# Reshaping a minibinder against the MnmE G domain

A phenylalanine on a loop, set among charged residues and beside a hydrophobic patch of strands, is the most distinctive residue of this site. It belongs to the target, the TrmE-type G domain of the tRNA modification GTPase MnmE from Ruthia magnifica subsp. Calyptogena magnifica.

Target sequence: GLNVVIAGKPNAGKSSLLNALTQESSAIVTDIAGTTRDVLKETICVNGMPLNIIDTAGLHDSDDKIEKEGIKRAHFEIERADVVLMVFDAQDDKPDFSILPKNIDDQPLLLIKNKVDLISGAVKKEMINNIVQLSISAKHSKGMELLRKELSDIAG

Starting minibinder, 67 residues: DIEEIEELLARLEKKGSKARDYIFLMNKIDIFYYEVAGEPDPEEELEMIRALKDRAWDMMVSNGKRQ

Computed backbone of the complex, before any changes:
């Protein structure tokens, strides 16, 4: 299946995004070996396509206690991803790119502007240069069809 | 440092650069932000760093609209 990495700050709404994706699809539960507290891995089915969702928790949530192994593990998963969803809070205006490894140039990257309901923003798809940005509200399942379409297009 | 970032921004402005070039620069800016945040009395420098990221983001967005 397609390896999809969800990246972003802890409060960006990564959990709400994952929940919205799993609630609107038939999740395919496979034997996921080696699931750790540092990286969450789940397999779901979206529009008939199996997706392996990897959530990079906690990379930048701390002052000076960032685990070097957790950061390396998240970078490893991002570098191997078929697509990276960079999730940010619409109230922050811009993503936090510090979690990205240097070698992201080749992977598809989608910007996910989440929580647009808190700024009275519209659900929409935009092209920022050559990168897709989706404005959504994952908590309220608004704009999820835009995301599902983009993932289906990447898969083929 | 801030001067290096300003030079990189100026180069990207002249070239009509791709979004990925701006994202790479903003990755460096965001890493630098966290490094400075750990220093004593960082507020003035953090404000300057935030302004640099605002410039990089705005340039990325405006270049995309020209296409």
């Amino acid at each position: 299946g397609l390896n999809v990495v969800i990246a972003g700050k802890p409060n960006a709404g990564k959990s709400s995004l994952l929940n919205a994706l799993t609630q609107e699809s038939s999740a395919i539960v496979t034997d996921i070996a080696g699931t750790t507290r540092d990286v969450l891995k789940e397999t779901i089915c979206v529009n008939g396509m199996p997706l392996n969702i990897i959530d990079t928790a906690g990379l930048h949530d701390s002052d000076d206690k960032i685990e070097k192994e957790g950061i390396k593990r998240a970078h490893f998963e991002i570098e191997r991803a078929d697509v990276v969803l960079m999730v940010f809070d619409a109230q922050d205006d811009k993503p936090d790119f510090s979690i990205l490894p240097k070698n992201i140039d080749d992977q598809p990257l989608l910007l996910i502007k989440n929580k647009v309901d808190l700024i009275s923003g519209a659900v929409k798809k935009e092209m920022i240069n050559n990168i897709v940005q989706l404005s959504i509200s994952a908590k309220h399942s608004k704009g999820m069809e835009l995301l599902r379409k983009e993932l289906s297009d990447i898969a083929g | 440092d801030i001067e290096e970032i300003e030079e990189l921004l100026a180069r990207l402005e002249k070239k009509g650069s791709k979004a990925r070039d701006y994202i790479f620069l903003m990755n460096k800016i965001d890493i630098f932000y966290y490094e400075v945040a750990g220093e004593p009395d960082p507020e003035e420098e953090l404000e300057m760093i935030r302004a640099l990221k605002d410039r990089a983001w705005d340039m990325m967005v405006s270049n995309g609209k020209r296409q």

All structures here were predicted, and every effect reflects a computed interface score, not a measurement.

Initially, binder helix 2 ran along the target loop carrying Phe97, while helix 3 met target Lys94, Pro95 and Ile128. Each trial modified the current lead, meaning the best design up to that point.

## Trial 1: Asp30Leu

Binder Asp30, in helix 2, hydrogen-bonded to the target's Phe97 backbone and touched Ser98, but lay near the like-charged Asp96. The mutant ranked far lower. It could not be placed reliably, suggesting that the hydrogen bond mattered more than relief from charge repulsion.

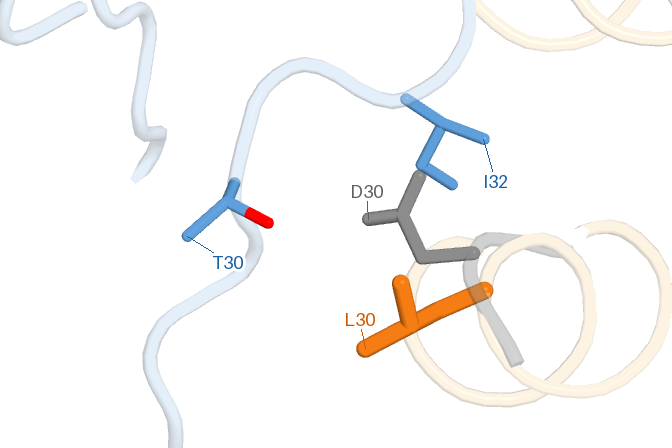
Asp30Leu near target Thr30 and Ile32, with the old binder overlaid on the new pose (old side chain gray, new orange, target residues blue). The close-ups each come from a single predicted structure, whose polar contacts are dashed; only those that persist from model to model count as bonds in the text.

## Trial 2: Trp57Ser

Binder Trp57, in helix 3, lay against target Lys94, Pro95, Phe97 and Ile128. Serine was predicted to bind far worse. No dependable pose emerged, probably because a small polar group cannot replace the broad indole surface.

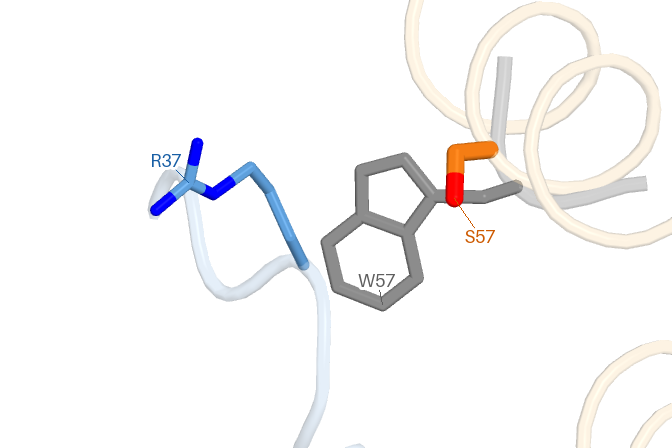
Trp57Ser near target Arg37, with the old binder overlaid on the new pose.

## Trial 3: Gln67Ser

The binder's terminal Gln67 only grazed target Asn129. The ranking was essentially unchanged, and the mutation was not kept. Serine found no stable partner, consistent with a tail that contributed little.

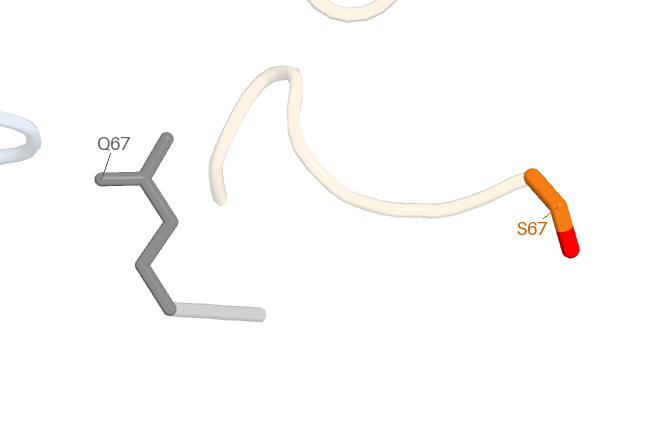
Gln67Ser, with the old binder overlaid on the new pose.

## Trial 4: Ala19Gly

Binder Ala19, at the start of helix 2, rested on target Asn129 and Ile131. Glycine was superior by the score and entered the current lead. Its backbone hydrogen-bonded to target Asn129, including a main-chain pairing, while binder Ile23 gained packing against target Leu109 and Ile131. Removing the methyl group probably let the helix settle closer.

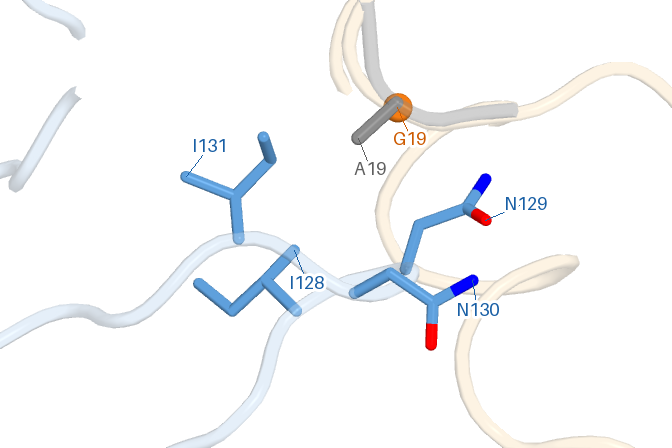
Ala19Gly beside target Ile128, Asn129, Asn130 and Ile131.

## Trial 5: Lys18Asn + Tyr22Glu + Trp57Gln + Asn63Tyr

Binder Lys18, Tyr22 and Asn63 skimmed target Asn129, while Trp57 covered target Lys94, Pro95, Phe97 and Leu111. The calculation strongly disfavored the combination. Its placement was uncertain, and losing tryptophan is the likeliest cause given trial 2, though the others may have contributed.

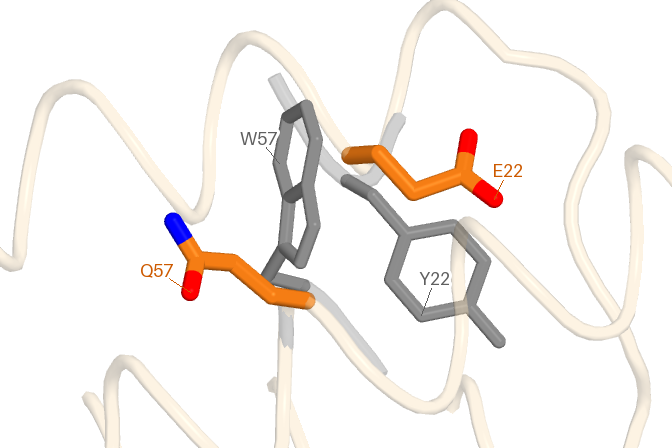
Trp57Gln and Tyr22Glu, with the old binder overlaid on the new pose.

## Trial 6: Ser17Ala + Arg20Lys + Phe24Leu + Asn27Ala

The backbone of binder Ser17 hydrogen-bonded to target Asn129. In helix 2, Arg20 bonded to the target backbone at Asp105 and Gln107, Asn27 did so at Phe97 and Leu100, and Phe24 brushed target Lys102. This set was predicted to bind better and became the current lead.

Lys20 kept arginine's bonds and added target Ile104, which Leu24 also contacted. Ala27 traded its hydrogen bonds for packing against target Phe97, and Ala17 lost its bond in this model. Better nonpolar fit may explain the gain, but no mutation was isolated.

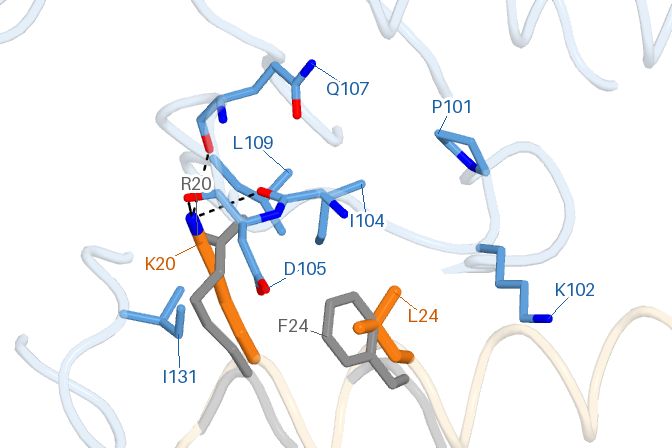
Arg20Lys and Phe24Leu near target Lys102, Ile104, Asp105 and Gln107.

## Trial 7: Asp1Met + Tyr22Phe + Asn63Val

Binder Asp1 had no lasting target contact, and Tyr22 and Asn63 scarcely reached target Asn129. The variant ranked higher, so all three mutations were carried forward. The new residues remained peripheral, and binder Met60 shifted from target Ile131 to Asn129. These contacts do not explain the gain.

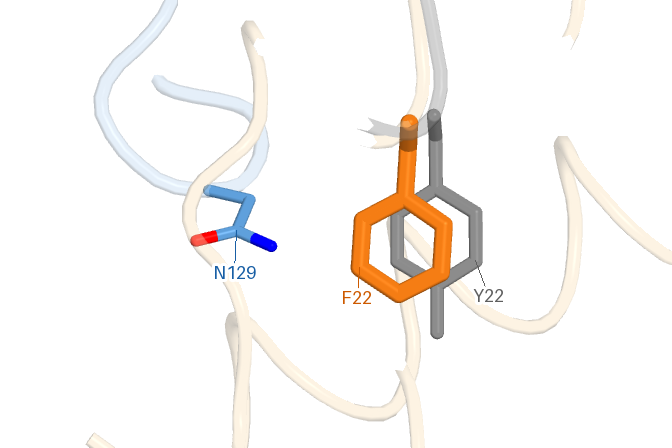
Tyr22Phe beside target Asn129.

## Trial 8: Ala17His

In the current lead, binder Ala17, in the loop before helix 2, again made a backbone hydrogen bond to target Asn129. Histidine was inferior by the score. That bond disappeared, along with those from binder Gly19, so the larger side chain may have disturbed this close approach.

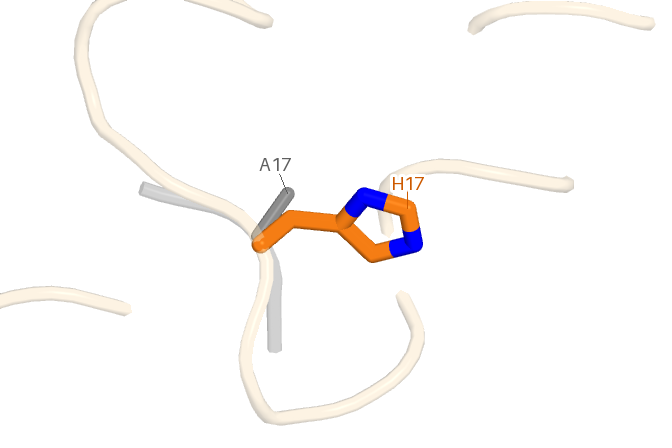
Ala17His on the binder.

## Trial 9: Leu24Tyr

Binder Leu24 sat against target Ile104. Tyrosine ranked slightly lower. It spread over target Lys102, Asn103 and Ile104 and hydrogen-bonded to Ile104 and Asp105, but binder Gly19 lost a bond to target Asn129. The local gains may have come at the expense of fit nearby.

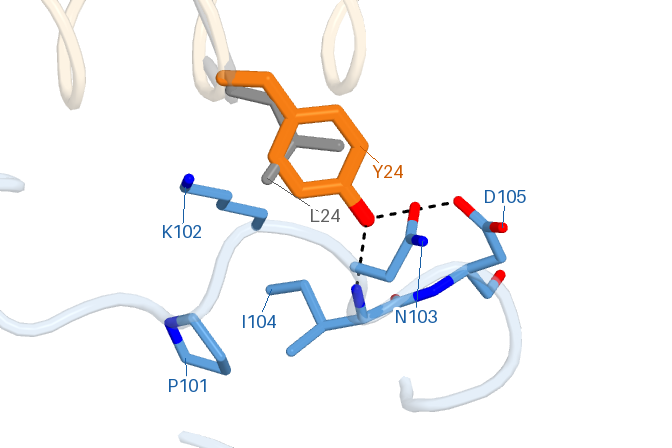
Leu24Tyr beside target Pro101 through Asp105.

## Trial 10: Gly19Leu

Binder Gly19 held target Asn129 through backbone hydrogen bonds. Predicted binding was far worse with leucine. It contacted target Asn129 and Ile131, but those hydrogen bonds vanished, as did the ones from binder Ala17 and Lys20. As with alanine, a side chain here seemed to prop the helix away.

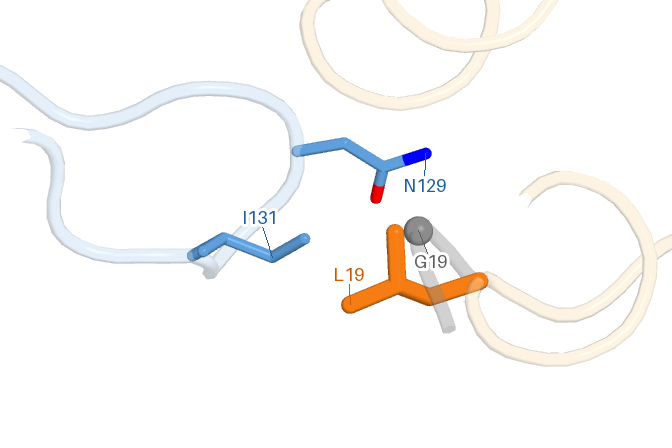
Gly19Leu beside target Asn129 and Ile131.

## Trial 11: Ile31Val

Binder Ile31, in helix 2, leaned on target Ser98. Valine scored about level and was not adopted. It retained that contact and also touched target Asp61, suggesting that isoleucine's extra carbon was dispensable.

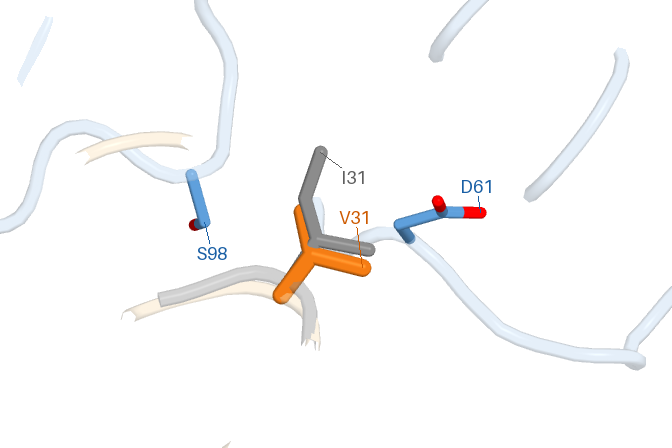
Ile31Val near target Asp61 and Ser98.

## Trial 12: Ala27Glu + Tyr34Lys + Trp57Glu

Binder Ala27 and Trp57 both contacted target Phe97, while Tyr34 touched target His60 and Ser98 and hydrogen-bonded to Asp96. The result was far inferior by the score. The model found no convincing arrangement, plausibly because burying carboxylates around a phenyl ring is costly, although losing tryptophan could have sufficed.

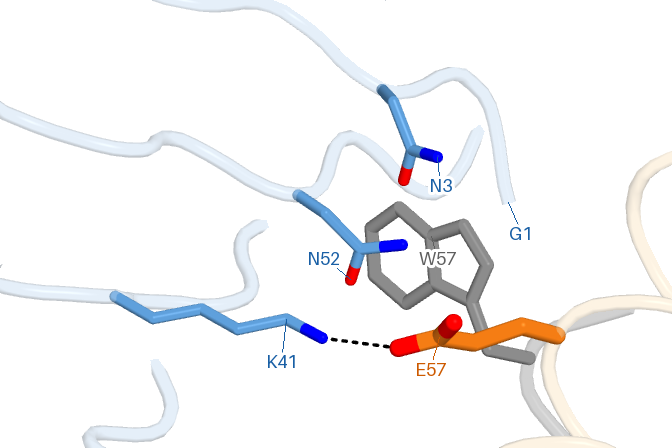
Trp57Glu near target Asn3, Lys41 and Asn52, with the old binder overlaid on the new pose.

## Trial 13: Glu6Lys

Binder Glu6, in helix 1, had no regular partner on the target. The calculation was indifferent, and the current lead stayed. Lysine had no partner either, which probably explains why reversing the charge mattered so little.

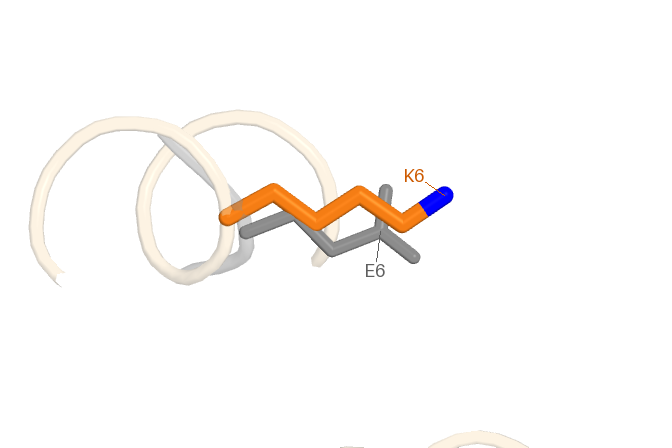
Glu6Lys on the binder.

## Trial 14: Ile23Met + Lys53Gln + Val61Ile

Binder Ile23 nestled against target Phe97, Leu109 and Ile131. In helix 3, Lys53 touched target Lys94 and bonded to the Pro95 backbone, while Val61 grazed target Ile128. The trio ranked far lower. Without a reliable pose, the loss could not be traced to any one contact.

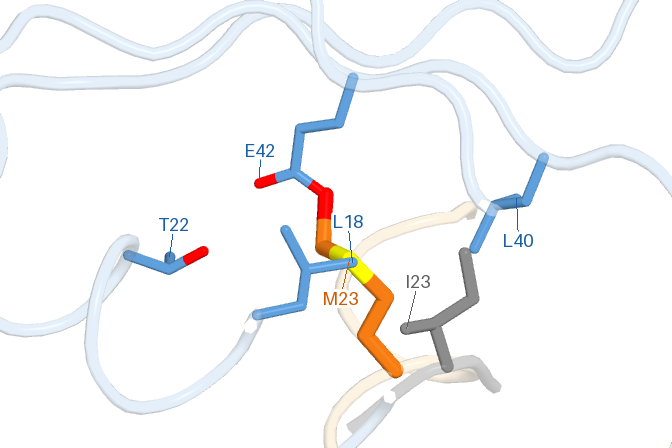
Ile23Met near target Leu18, Thr22, Leu40 and Glu42, with the old binder overlaid on the new pose.

## Trial 15: Ile23Gly + Val61Trp + Gly64Tyr

Binder Ile23 occupied the hydrophobic patch, whereas Val61 and Gly64 lightly brushed target Ile128 and Asn129, respectively. This design was predicted to bind far worse. Its position was unresolved, perhaps because glycine emptied the patch and loosened helix 2, or because the new rings crowded the interface edge.

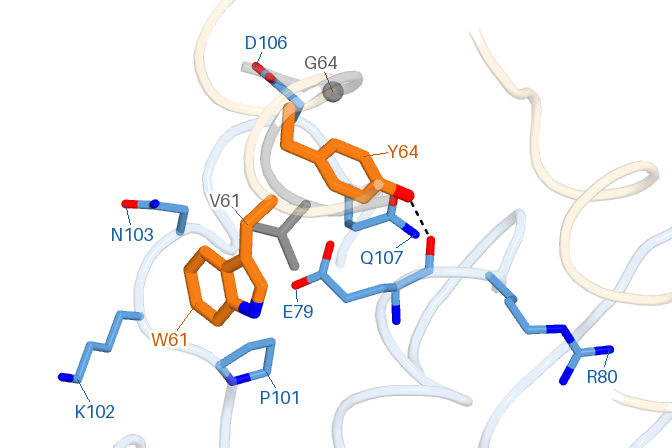
Gly64Tyr and Val61Trp near target Glu79, Arg80, Lys102 and Asp106, with the old binder overlaid on the new pose.

## Trial 16: Ile31His

Binder Ile31 made a compact contact with target Ser98. Histidine was strongly disfavored by the calculation. It hydrogen-bonded to the target backbone at Ser98 and Leu100, but binder Tyr34 lost packing against target His60 and Asp96. Since valine was tolerated, this position seems to suit a branched aliphatic group better than a polar ring.

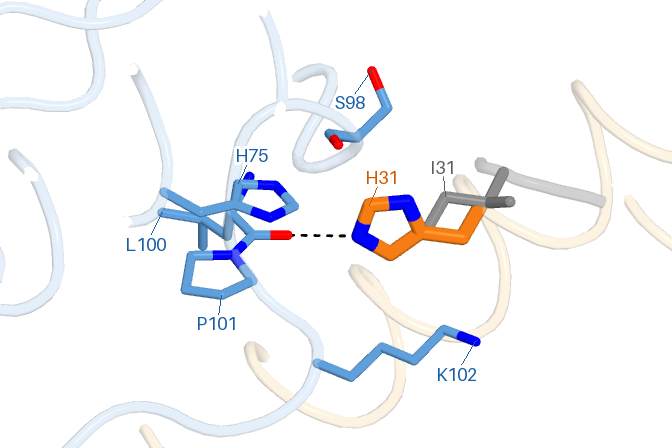
Ile31His near target His75, Ser98 and Leu100.

## Trial 17: Ile23Met

Binder Ile23 bridged target Phe97, Leu109 and Ile131. Methionine alone ranked lower. It reached the same residues, yet binder Gly19 lost its hydrogen bonds to target Asn129, suggesting that the longer chain shifted the helix. The drop was smaller than in trial 14, so the other mutations there probably added to the loss.

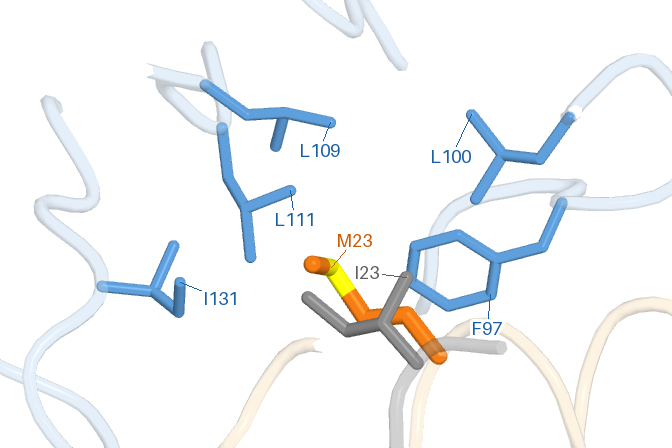
Ile23Met among target Phe97, Leu109, Leu111 and Ile131.

## Trial 18: Leu24Phe + Met60Phe + Val63Asn

Binder Leu24 contacted target Ile104, Met60 lay on target Ile128 and Asn129, and Val63 skimmed that asparagine. The combination proved far inferior by the score. Both rings touched more residues and Asn63 hydrogen-bonded to target Asn129, but binder Ala17 lost its bond there and Gly19 its main-chain pairing. Added bulk may have displaced the backbone, though the individual effects are unknown.

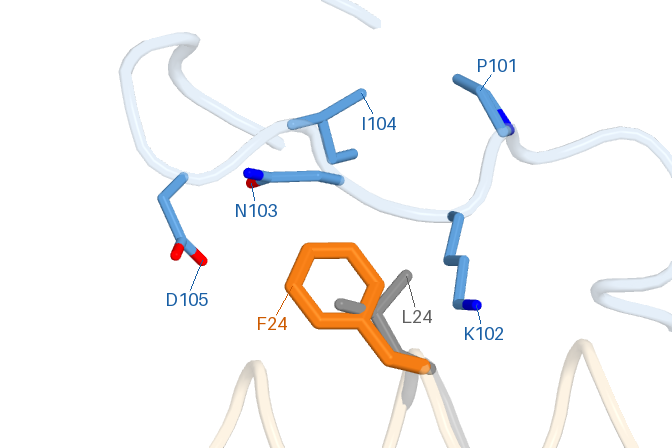
Leu24Phe beside target Pro101 through Asp105.

## Trial 19: Ala17Ser + Lys20Leu + Leu24Asn + Arg55Glu

On the binder, Ala17 bonded to target Asn129, Lys20 bonded to the target backbone at Asp105 and Gln107, Leu24 touched target Ile104, and Arg55 had no persistent partner. The variant ranked about the same and was not kept. Ser17 preserved its backbone bond, Leu20 lay against target Ile104 and Asp105, and Asn24 bonded to the target's Ile104 backbone. Binder positions 20 and 24 may have compensated by exchanging polar and nonpolar roles.

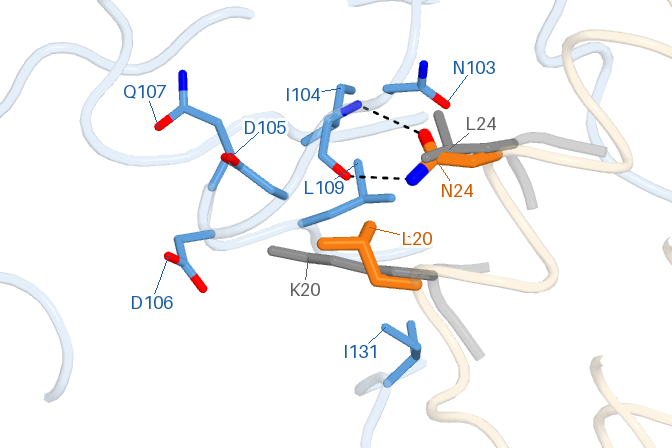
Lys20Leu and Leu24Asn near target Asn103, Ile104, Asp105 and Gln107.

## What this target wants from a binder

The best design came from trial 7 and ranked far higher than the start, with a confidently predicted interface. It carried Asp1Met + Ser17Ala + Ala19Gly + Arg20Lys + Tyr22Phe + Phe24Leu + Asn27Ala + Asn63Val.

Final sequence: MIEEIEELLARLEKKGAKGKDFILLMAKIDIFYYEVAGEPDPEEELEMIRALKDRAWDMMVSVGKRQ

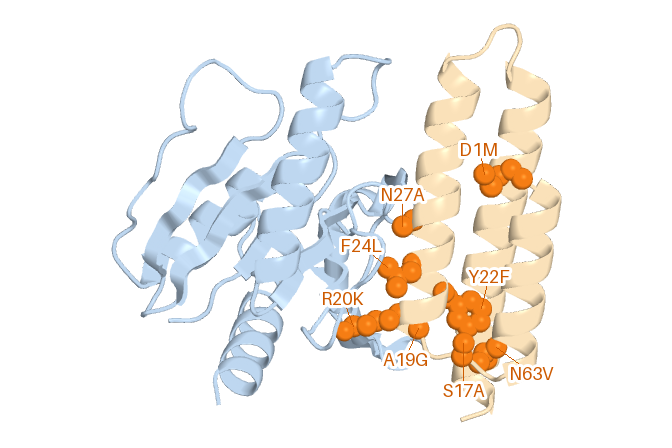
The final complex, with the target pale blue, the binder pale orange and side chains that differ from the start as orange spheres.

The predictions favor a nonpolar surround for target Phe97, built from the binder's large aromatic Trp57, branched Ile23, Met26 and small Ala27. Beside it, they favor the binder's hydrogen-bonding Asp30 and isoleucine or valine at position 31. Binder Tyr34, Lys53, Met60 and Asp54, which formed a salt bridge with target Lys94, completed the interface but were never changed alone.

At target Asn129, the predictions favor close backbone contact, with glycine at binder position 19 and alanine or serine at 17. Near target Ile104, binder positions 20 and 24 did about equally well as lysine with leucine or, alongside other mutations, leucine with asparagine.

The calculation argues against polar replacements for binder Trp57, leucine at 30, histidine at 31, methionine at 23 and bulk at 17 or 19. Designs that added contacts while losing backbone hydrogen bonds to target Asn129 repeatedly ranked lower.